# Side-chain swaps in a minibinder against phosphoribosylglycinamide formyltransferase

The surface this binder covers on phosphoribosylglycinamide formyltransferase from Streptococcaceae is a patchwork of loops and adjoining helices, where hydrophobic side chains lie among lysines and aspartates. Every structure and binding outcome described here comes from a prediction model, and none has been measured.

Target sequence: MKKIAVFASGNGSDFQVIAEQFPVEFVFSDHRDAYVLERSKNLGIKSYAFELKEFDDKAAYEEAIVKLLEEHKIDLVCLAGYMKIVGPTLLAAYEGRMINIHPAYLPEFPGAHGIEDAWKAGVDQSGVTIHWVDSGVDTGQVIKQVRVPRLPDDTIESFETRIHEAEYQLYPQVLESLGVGRK

Starting binder, 71 residues: MSLKEIFNEAFDELEREYGLREAIYRVLRFIHFLAVINAKGRGSEDYEALAEFVDELYDLLYEAMMKRGVR

Backbone model:
């Protein structure tokens, strides 16, 4: 049975859903005051936090993370709202053993126009994707994704809720498919 | 003008135009997009330096979000 760790930078709602259904060895946050750490306390799950600024550089930061992962014999790292970029040190240690969840439309908007143009152009192509995190800029293989349509009477809030509900269904499905046993 | 001041001014404008939640979303997606674009074709050392710079920008965003009680 695979041992998993969940990485999150903030609220940790995906962590909550995962931890309610699957054994989570620990949650890691890049911020010592992130709400996800409160969720882990309430659930009785180990938590760790390292602030980037406490380290000499990003490589040293990631070396400490890798040491933590290896000490707990983590088989799979689950990024769930983790906002730090995975650098070469962490990636080299966990290539092929790290997954991420994000909106599907980001790879569809090339160039420097950024987030606003992506929103204006493609919200009806919105969705949720879970993919492998690998060494290639262009090789994050999709594991599973779903489209989340915008409906005619949506507010921004109702659409975002539907996106989150899709995340809450998709992440457990992927973890089960990867051999993470349910509680 | 510091990076923090520049960011705060830009963020305040986004918040004013789109509301707090959407402003946060737009900045996060932009930061992620920059990381993806700049990871392509770069060597390990250049990628590490760029990643560190983008992470520092995210930390400024995170600080702003915590002051406003979001996330």
């Amino acid at each position: 049975m695979k041992k998993i760790a969940v990485f999150a930078s903030g609220n940790g709602s995906d962590f909550q859903v995962i931890a309610e259904q699957f054994p989570v060895e620990f949650v890691f946050s890049d911020h010592r005051d992130a709400y996800v750490l409160e969720r882990s306390k309430n659930l009785g799950i180990k938590s760790y936090a390292f602030e980037l600024k406490e380290f000499d550089d990003k490589a040293a930061y990631e070396e400490a993370i890798v040491k933590l992962l290896e000490e707990h014999k983590i088989d799979l790292v689950c990024l769930a709202g983790y906002m730090k970029i995975v650098g070469p040190t962490l990636l080299a240690a966990y290539e092929g053993r790290m997954i991420n969840i994000h909106p599907a439309y980001l790879p569809e908007f090339p160039g420097a126009h950024g987030i606003e143009d992506a929103w204006k152009a493609g919200v009806d192509q919105s969705g949720v994707t879970i993919h492998w995190v690998d060494s290639g800029v262009d090789t994050g293989q999709v594991i599973k994704q779903v489209r989340v349509p915008r409906l005619p009477d949506d507010t921004i809030e109702s659409f975002e809720t539907r996106i989150h509900e899709a995340e809450y269904q998709l992440y457990p499905q992927v973890l089960e498919s990867l051999g993470v046993g349910r509680k | 003008m510091s990076l923090k001041e520049i960011f705060n001014e830009a963020f305040d404008e986004l918040e004013r135009e789109y509301g707090l939640r959407e402003a946060i979303y737009r900045v996060l997606r932009f930061i992620h997009f920059l990381a993806v674009i700049n990871a392509k074709g770069r060597g390990s050392e250049d990628y590490e330096a760029l990643a560190e710079f983008v992470d520092e920008l995210y930390d400024l965003l995170y600080e702003a979000m915590m002051k406003r009680g979001v996330r």

At the outset, binder helix 3 runs from target P88, across K58 and the M83 to V86 loop, to H31 and D33. Binder helix 2 rests F30 on target I115 and F33 on target F109. Each step alters the template, meaning the best design so far, and is compared with it.

## Step 1: F33Y

The swap F33Y in helix 2 is predicted to be tolerated, with no real gain or loss. The phenylalanine lies against target F109, whereas the tyrosine meets target V137, so one nonpolar contact may simply replace another. The template keeps F33.

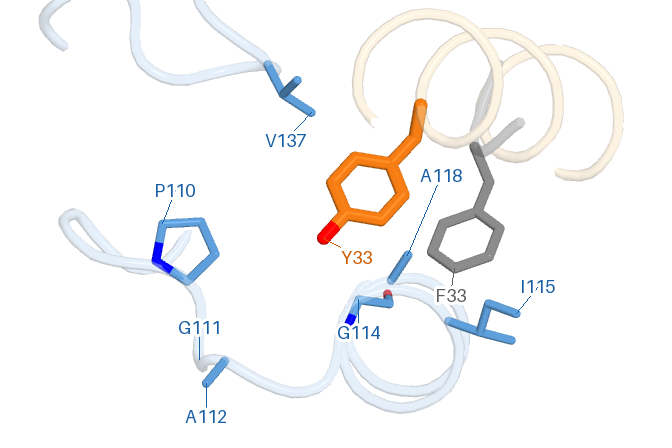
F33Y near target P110, I115 and V137, with the old side chain gray, the new one orange and target residues blue. Here and below, any dashes link polar atoms that lie close in one sampled model; only those that persist from model to model count as bonds in the text.

## Step 2: V54T

V54T, in helix 3, scores below the template and is dropped. The valine sits against target I85, and with threonine the binder cannot be placed reliably. The two side chains have nearly the same shape, which suggests that the trouble is a hydroxyl facing a hydrophobic partner.

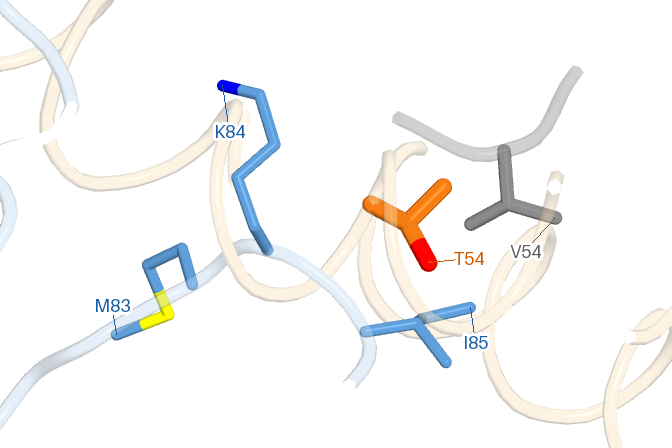
V54T, overlaid on the template pose, beside target M83, K84 and I85.

## Step 3: D55E

D55E, also in helix 3, is disfavored by the calculation. The aspartate forms a salt bridge with target K58, leans on K84 and hydrogen-bonds to the I85 backbone. Glutamate keeps the charge yet yields no dependable pose, probably because its extra methylene carries the carboxylate past those partners. D55 stays.

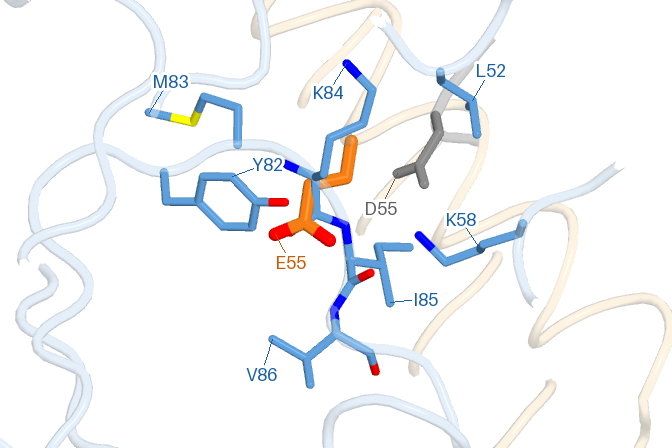
D55E on the template pose, with target K58, K84 and I85.

## Step 4: E48M and Y62D

Together, E48M and Y62D come out behind in the prediction, and neither is kept. Toward opposite ends of helix 3, binder E48 contacts target P88 and the A59 backbone, while binder Y62 covers target H31 and hydrogen-bonds to D33. The variant's placement is uncertain. Repulsion between the new aspartate and target D33 is plausible, but either swap could be responsible.

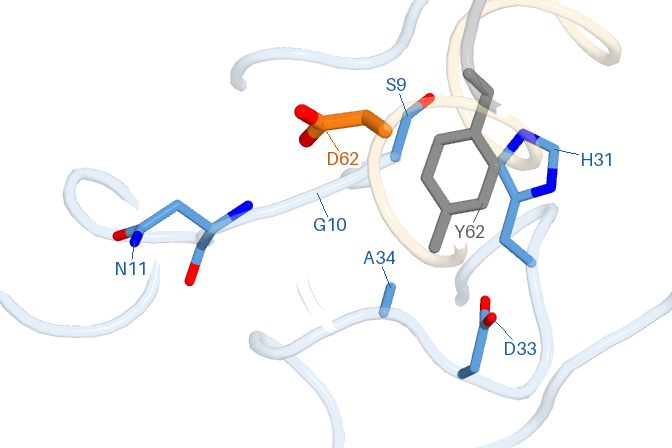
Y62D, superimposed on the template pose, near target H31, D33 and A34.

## Step 5: D55G

D55G is inferior by the score and is discarded. Glycine offers no side chain to target K58 or the I85 backbone, and no convincing complex emerges. It may also loosen helix 3, but alongside the glutamate result, the likely lesson is that this site needs a precisely placed carboxylate.

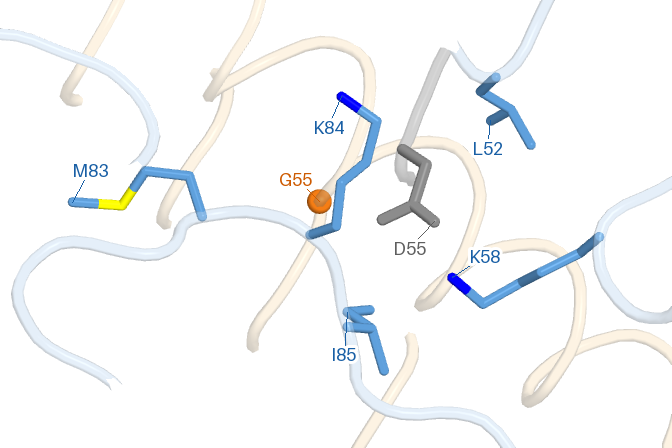
D55G on the template pose, facing target K58, K84 and I85.

## Step 6: H32F

H32F, in helix 2, comes out far ahead in the prediction and enters the template. The histidine has no persistent partner, whereas the phenylalanine nestles among target P110, G111, H113 and V137. A nonpolar ring presumably suits these loops because it can be buried without stranding polar nitrogens.

The whole binder also shifts. Its R21 gains a salt bridge to target E116 and contact with I156, although its E22 now approaches the like charge of E116. In helix 3, binder E48, A51 and Y58 lose their packing against target P88, I85 and H31, respectively. The benefit may therefore reflect the new seating as well as the ring itself.

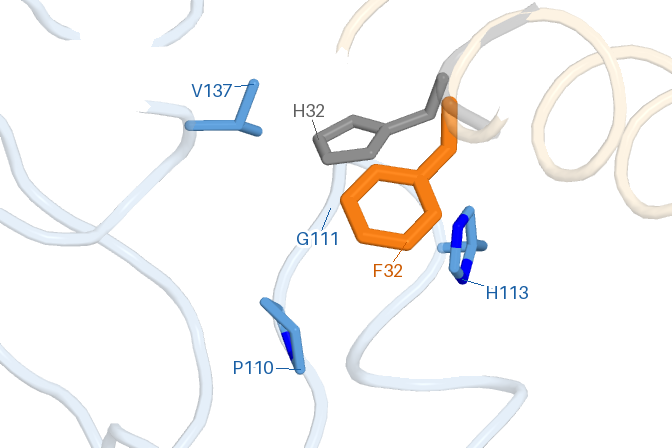
H32F among target P110, G111, H113 and V137, with the old binder overlaid on the new pose.

## Step 7: F32N and D59P

The pair F32N and D59P is predicted to be severely damaging, so the template stands. Asparagine removes the ring from the target P110 loop. Proline removes binder D59's salt bridge to target K84 and hydrogen bond to H31, and may distort helix 3. No trustworthy pose remains, and the two effects cannot be separated.

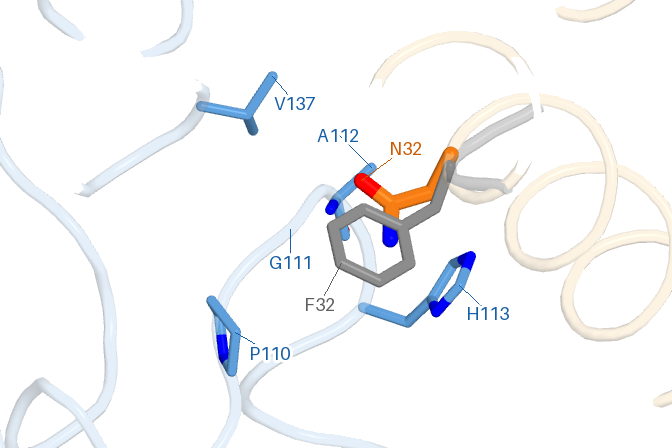
F32N beside target P110, G111, H113 and V137.

## Step 8: L28N and A51V

With L28N in helix 2 and A51V in helix 3, the design scores below the template and is set aside. Binder L28 touches target A112 and H113, but asparagine retains only H113. The valine keeps alanine's contact with target K58 and adds I85, while nearby binder E48 loses its hydrogen bonds to the K58 and A59 backbone. Either reduced hydrophobic packing or crowding by valine could explain the result.

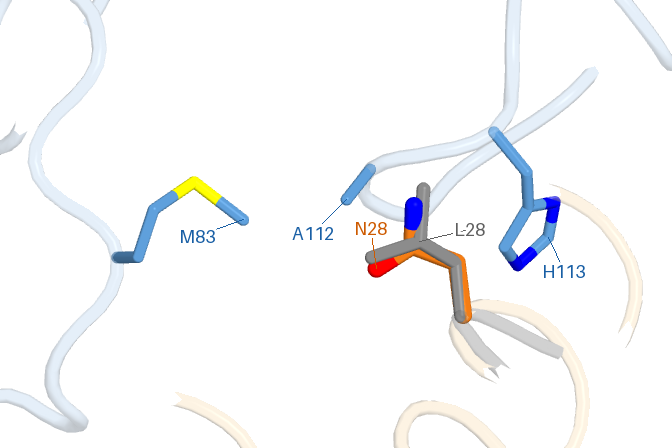
L28N with target M83, A112 and H113.

## Step 9: Y62H

The calculation strongly disfavors Y62H, and the tyrosine stays. Histidine still touches target H31 and hydrogen-bonds to D33, but no longer packs against that aspartate. The binder moves, and its R21 loses target E116 and I156. The larger ring in helix 3 may thus help hold distant helix 2 in position.

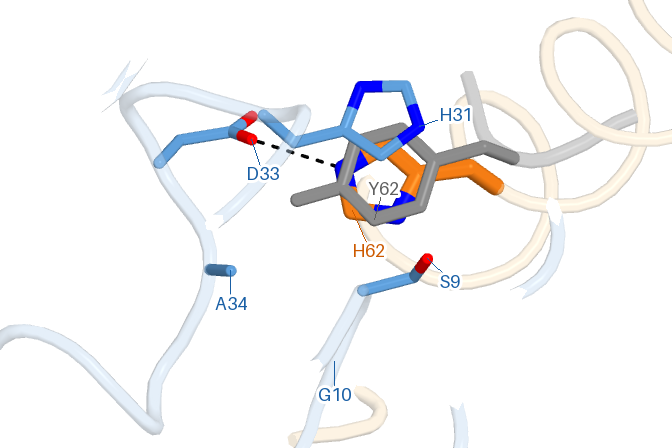
Y62H next to target H31, D33 and A34.

## Step 10: M66N

M66N, late in helix 3, scores far below the template and is rejected. The methionine only grazes target D33, yet the variant has no reliable pose. The contacts do not explain this, though asparagine's poor helix propensity might.

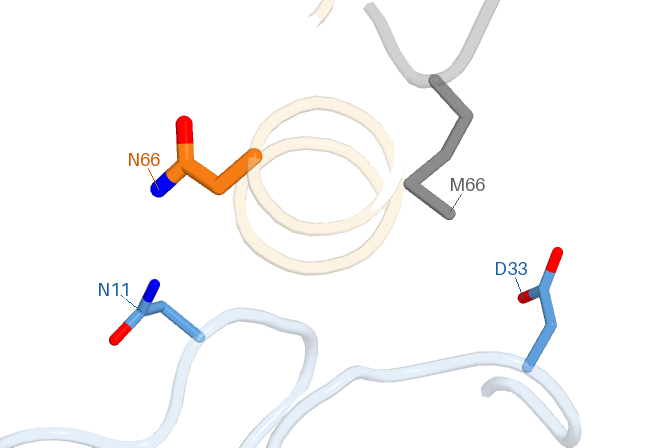
M66N, placed on the template pose, near target N11 and D33.

## Step 11: R21W

R21W in helix 2 is markedly inferior by the score and is not adopted. Arginine bridges to target E116 and E160 while lying along I156. Tryptophan, which cannot pair with those acids, ends up against target M83 in a rearranged complex. Binder E22 and Y25 lose their links to target K120 and H113, respectively, and new packing by binder L14 and Y18 apparently fails to compensate.

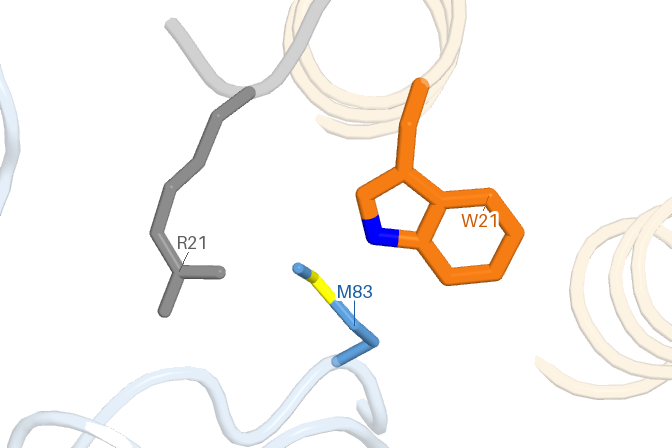
R21W beside target M83, with the old binder superimposed on the new pose.

## Step 12: R21Q and D55H

Combining R21Q with D55H puts the design far behind in the prediction, and both are dropped. Glutamine gives up the charge that pairs with target E116 and E160, and histidine gives up the one that pairs with target K58. The binder finds no well-defined position, plausibly because helices 2 and 3 each lose an anchor.

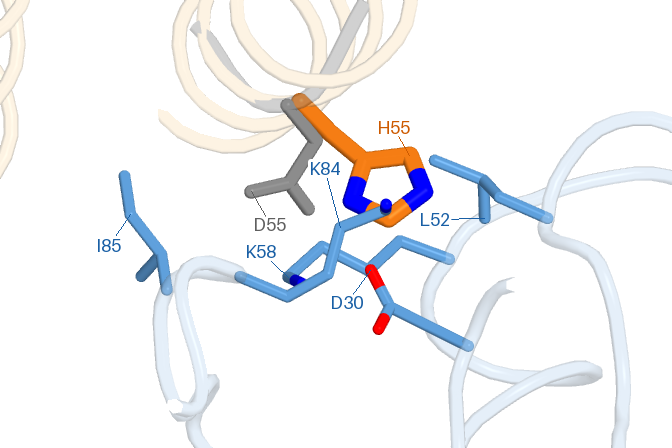
D55H on the template pose, among target L52, K58, K84 and I85.

## Step 13: R21P and E48N

R21P with E48N is heavily disfavored by the calculation, leaving the template unchanged. In a shifted pose, proline touches target I156 and E157 but makes none of arginine's salt bridges. Asparagine merely brushes target P88, whereas binder E48 hydrogen-bonds to the target backbone at K58 and A59. Either loss could matter.

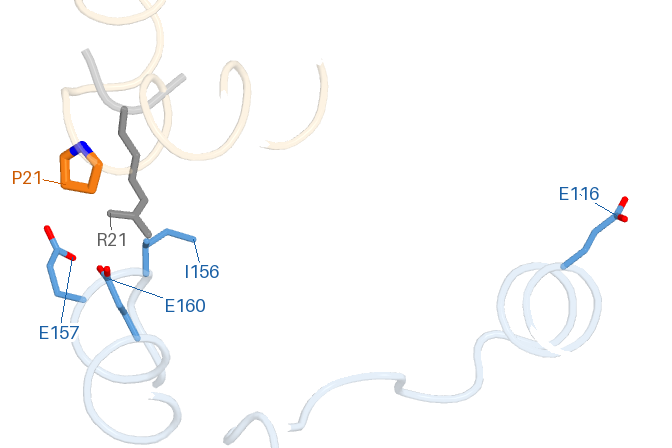
R21P near target E116, I156, E157 and E160.

## Step 14: D59N

D59N in helix 3 scores about level with the template, which retains D59. The aspartate pairs with target K84 and hydrogen-bonds to H31, but sits close to the negative D30. Asparagine just hydrogen-bonds to K84, so lost attraction and relieved repulsion may roughly cancel.

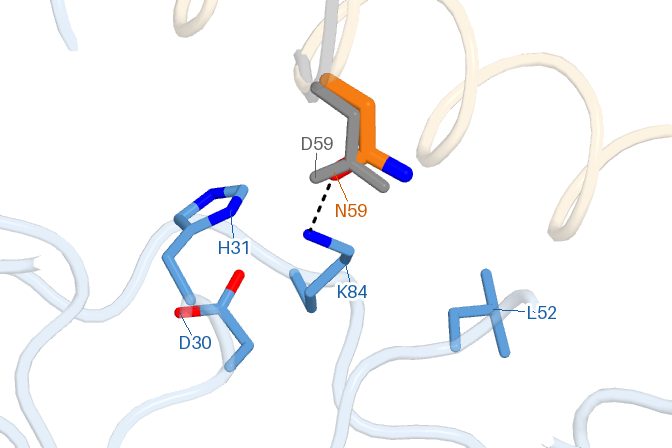
D59N with target D30, H31 and K84.

## Step 15: Y47F and D55I

Y47F and D55I, both in helix 3, are together predicted to be highly damaging and are not kept. Binder Y47 rests on target P88, which phenylalanine could in principle also do. Isoleucine cannot reproduce D55's polar bonds to target K58 and I85. The earlier single swaps make D55I the likelier cause, but the pose is too uncertain to interpret and Y47F is untested alone.

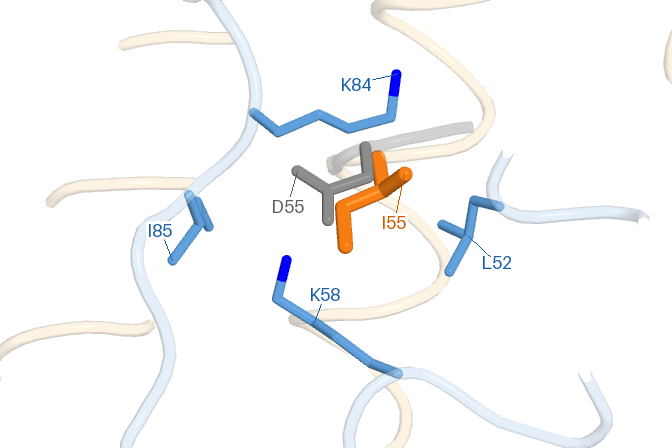
D55I, overlaid on the template pose, with target L52, K58, K84 and I85.

## Step 16: R42Y and Y58H

The design carrying R42Y and Y58H is superior by the score and becomes the template. In the loop between helices 2 and 3, binder R42 touches only target S135, while tyrosine also reaches the nonpolar P88 and L91. In helix 3, histidine preserves Y58's packing against target M83 and adds a hydrogen bond to its backbone. Binder A51 also regains target I85. Both swaps look useful, so neither can take sole credit.

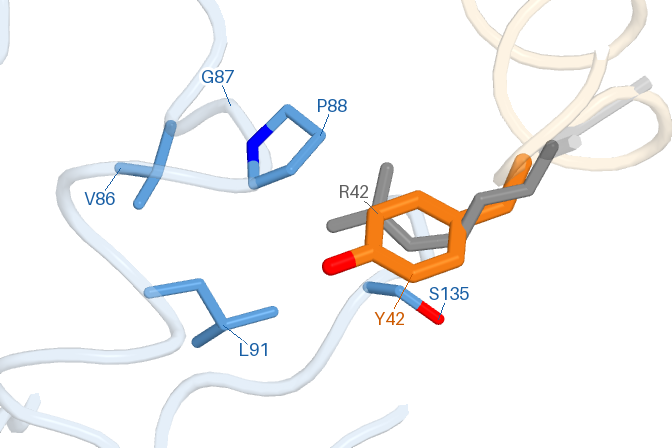
R42Y beside target P88, L91 and S135.

## Step 17: R29M and Y62K

R29M plus Y62K scores far below the new template and is discarded. In helix 2, binder R29 lies against target H113 and forms a salt bridge with D117 that methionine cannot make. Lysine might pair with target D33, but lacks the ring that Y62 lays against H31. With no credible pose, the blame cannot be divided.

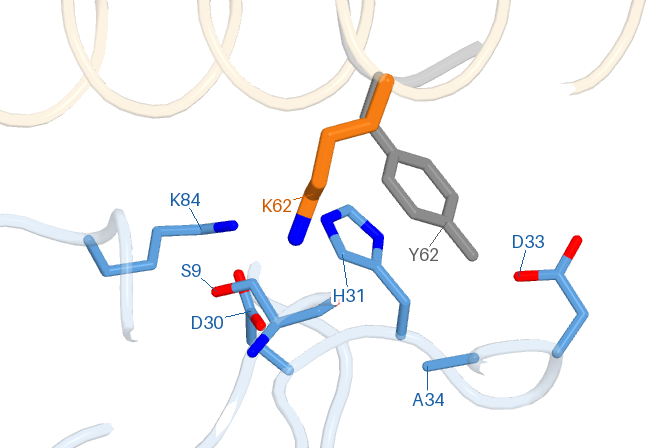
Y62K on the template pose, near target D30, H31 and D33.

## The design with H32F, R42Y and Y58H

The best design overall comes from step 16 and carries H32F, R42Y and Y58H. It scores far above the starting binder, and its interface is predicted with confidence.

Final sequence: MSLKEIFNEAFDELEREYGLREAIYRVLRFIFFLAVINAKGYGSEDYEALAEFVDELHDLLYEAMMKRGVR

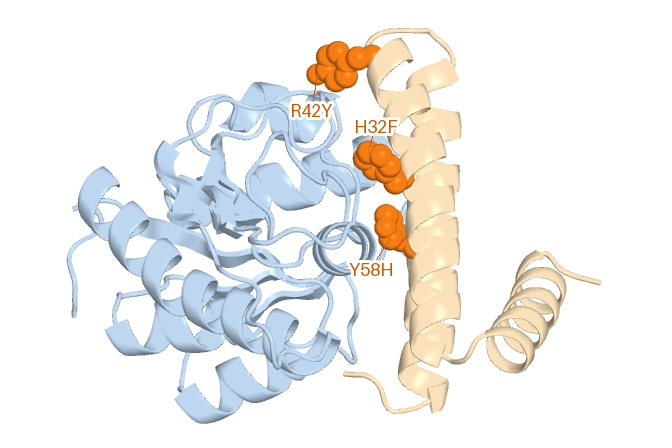
The final complex, with the target pale blue, the binder pale orange and the H32F, R42Y and Y58H side chains as orange spheres.

## What this target wants from a binder

On binder helix 2, the predictions favor phenylalanine at position 32, against target V137 and the P110 to H113 loop. They also favor arginine at 21, facing target E116 and E160. Binder L28 and R29 appear to support this side, though each is changed only in a pair.

On helix 3, the calculations prefer a nonpolar valine at 54 against target I85, aspartate specifically at 55 for target K58 and the I85 backbone, and tyrosine at 62 over target H31 and D33. Tyrosine at binder position 42 and histidine at 58 are favored jointly. Binder M66 is worth keeping despite its slight contact, while positions 33 and 59 tolerate the conservative swaps tried.

The predictions argue against adding polarity at hydrophobic contacts, removing the charges at binder positions 21 and 55, and probably placing proline in the helices. Even similar-looking replacements deserve caution, since V54T, D55E and Y62H all come out behind.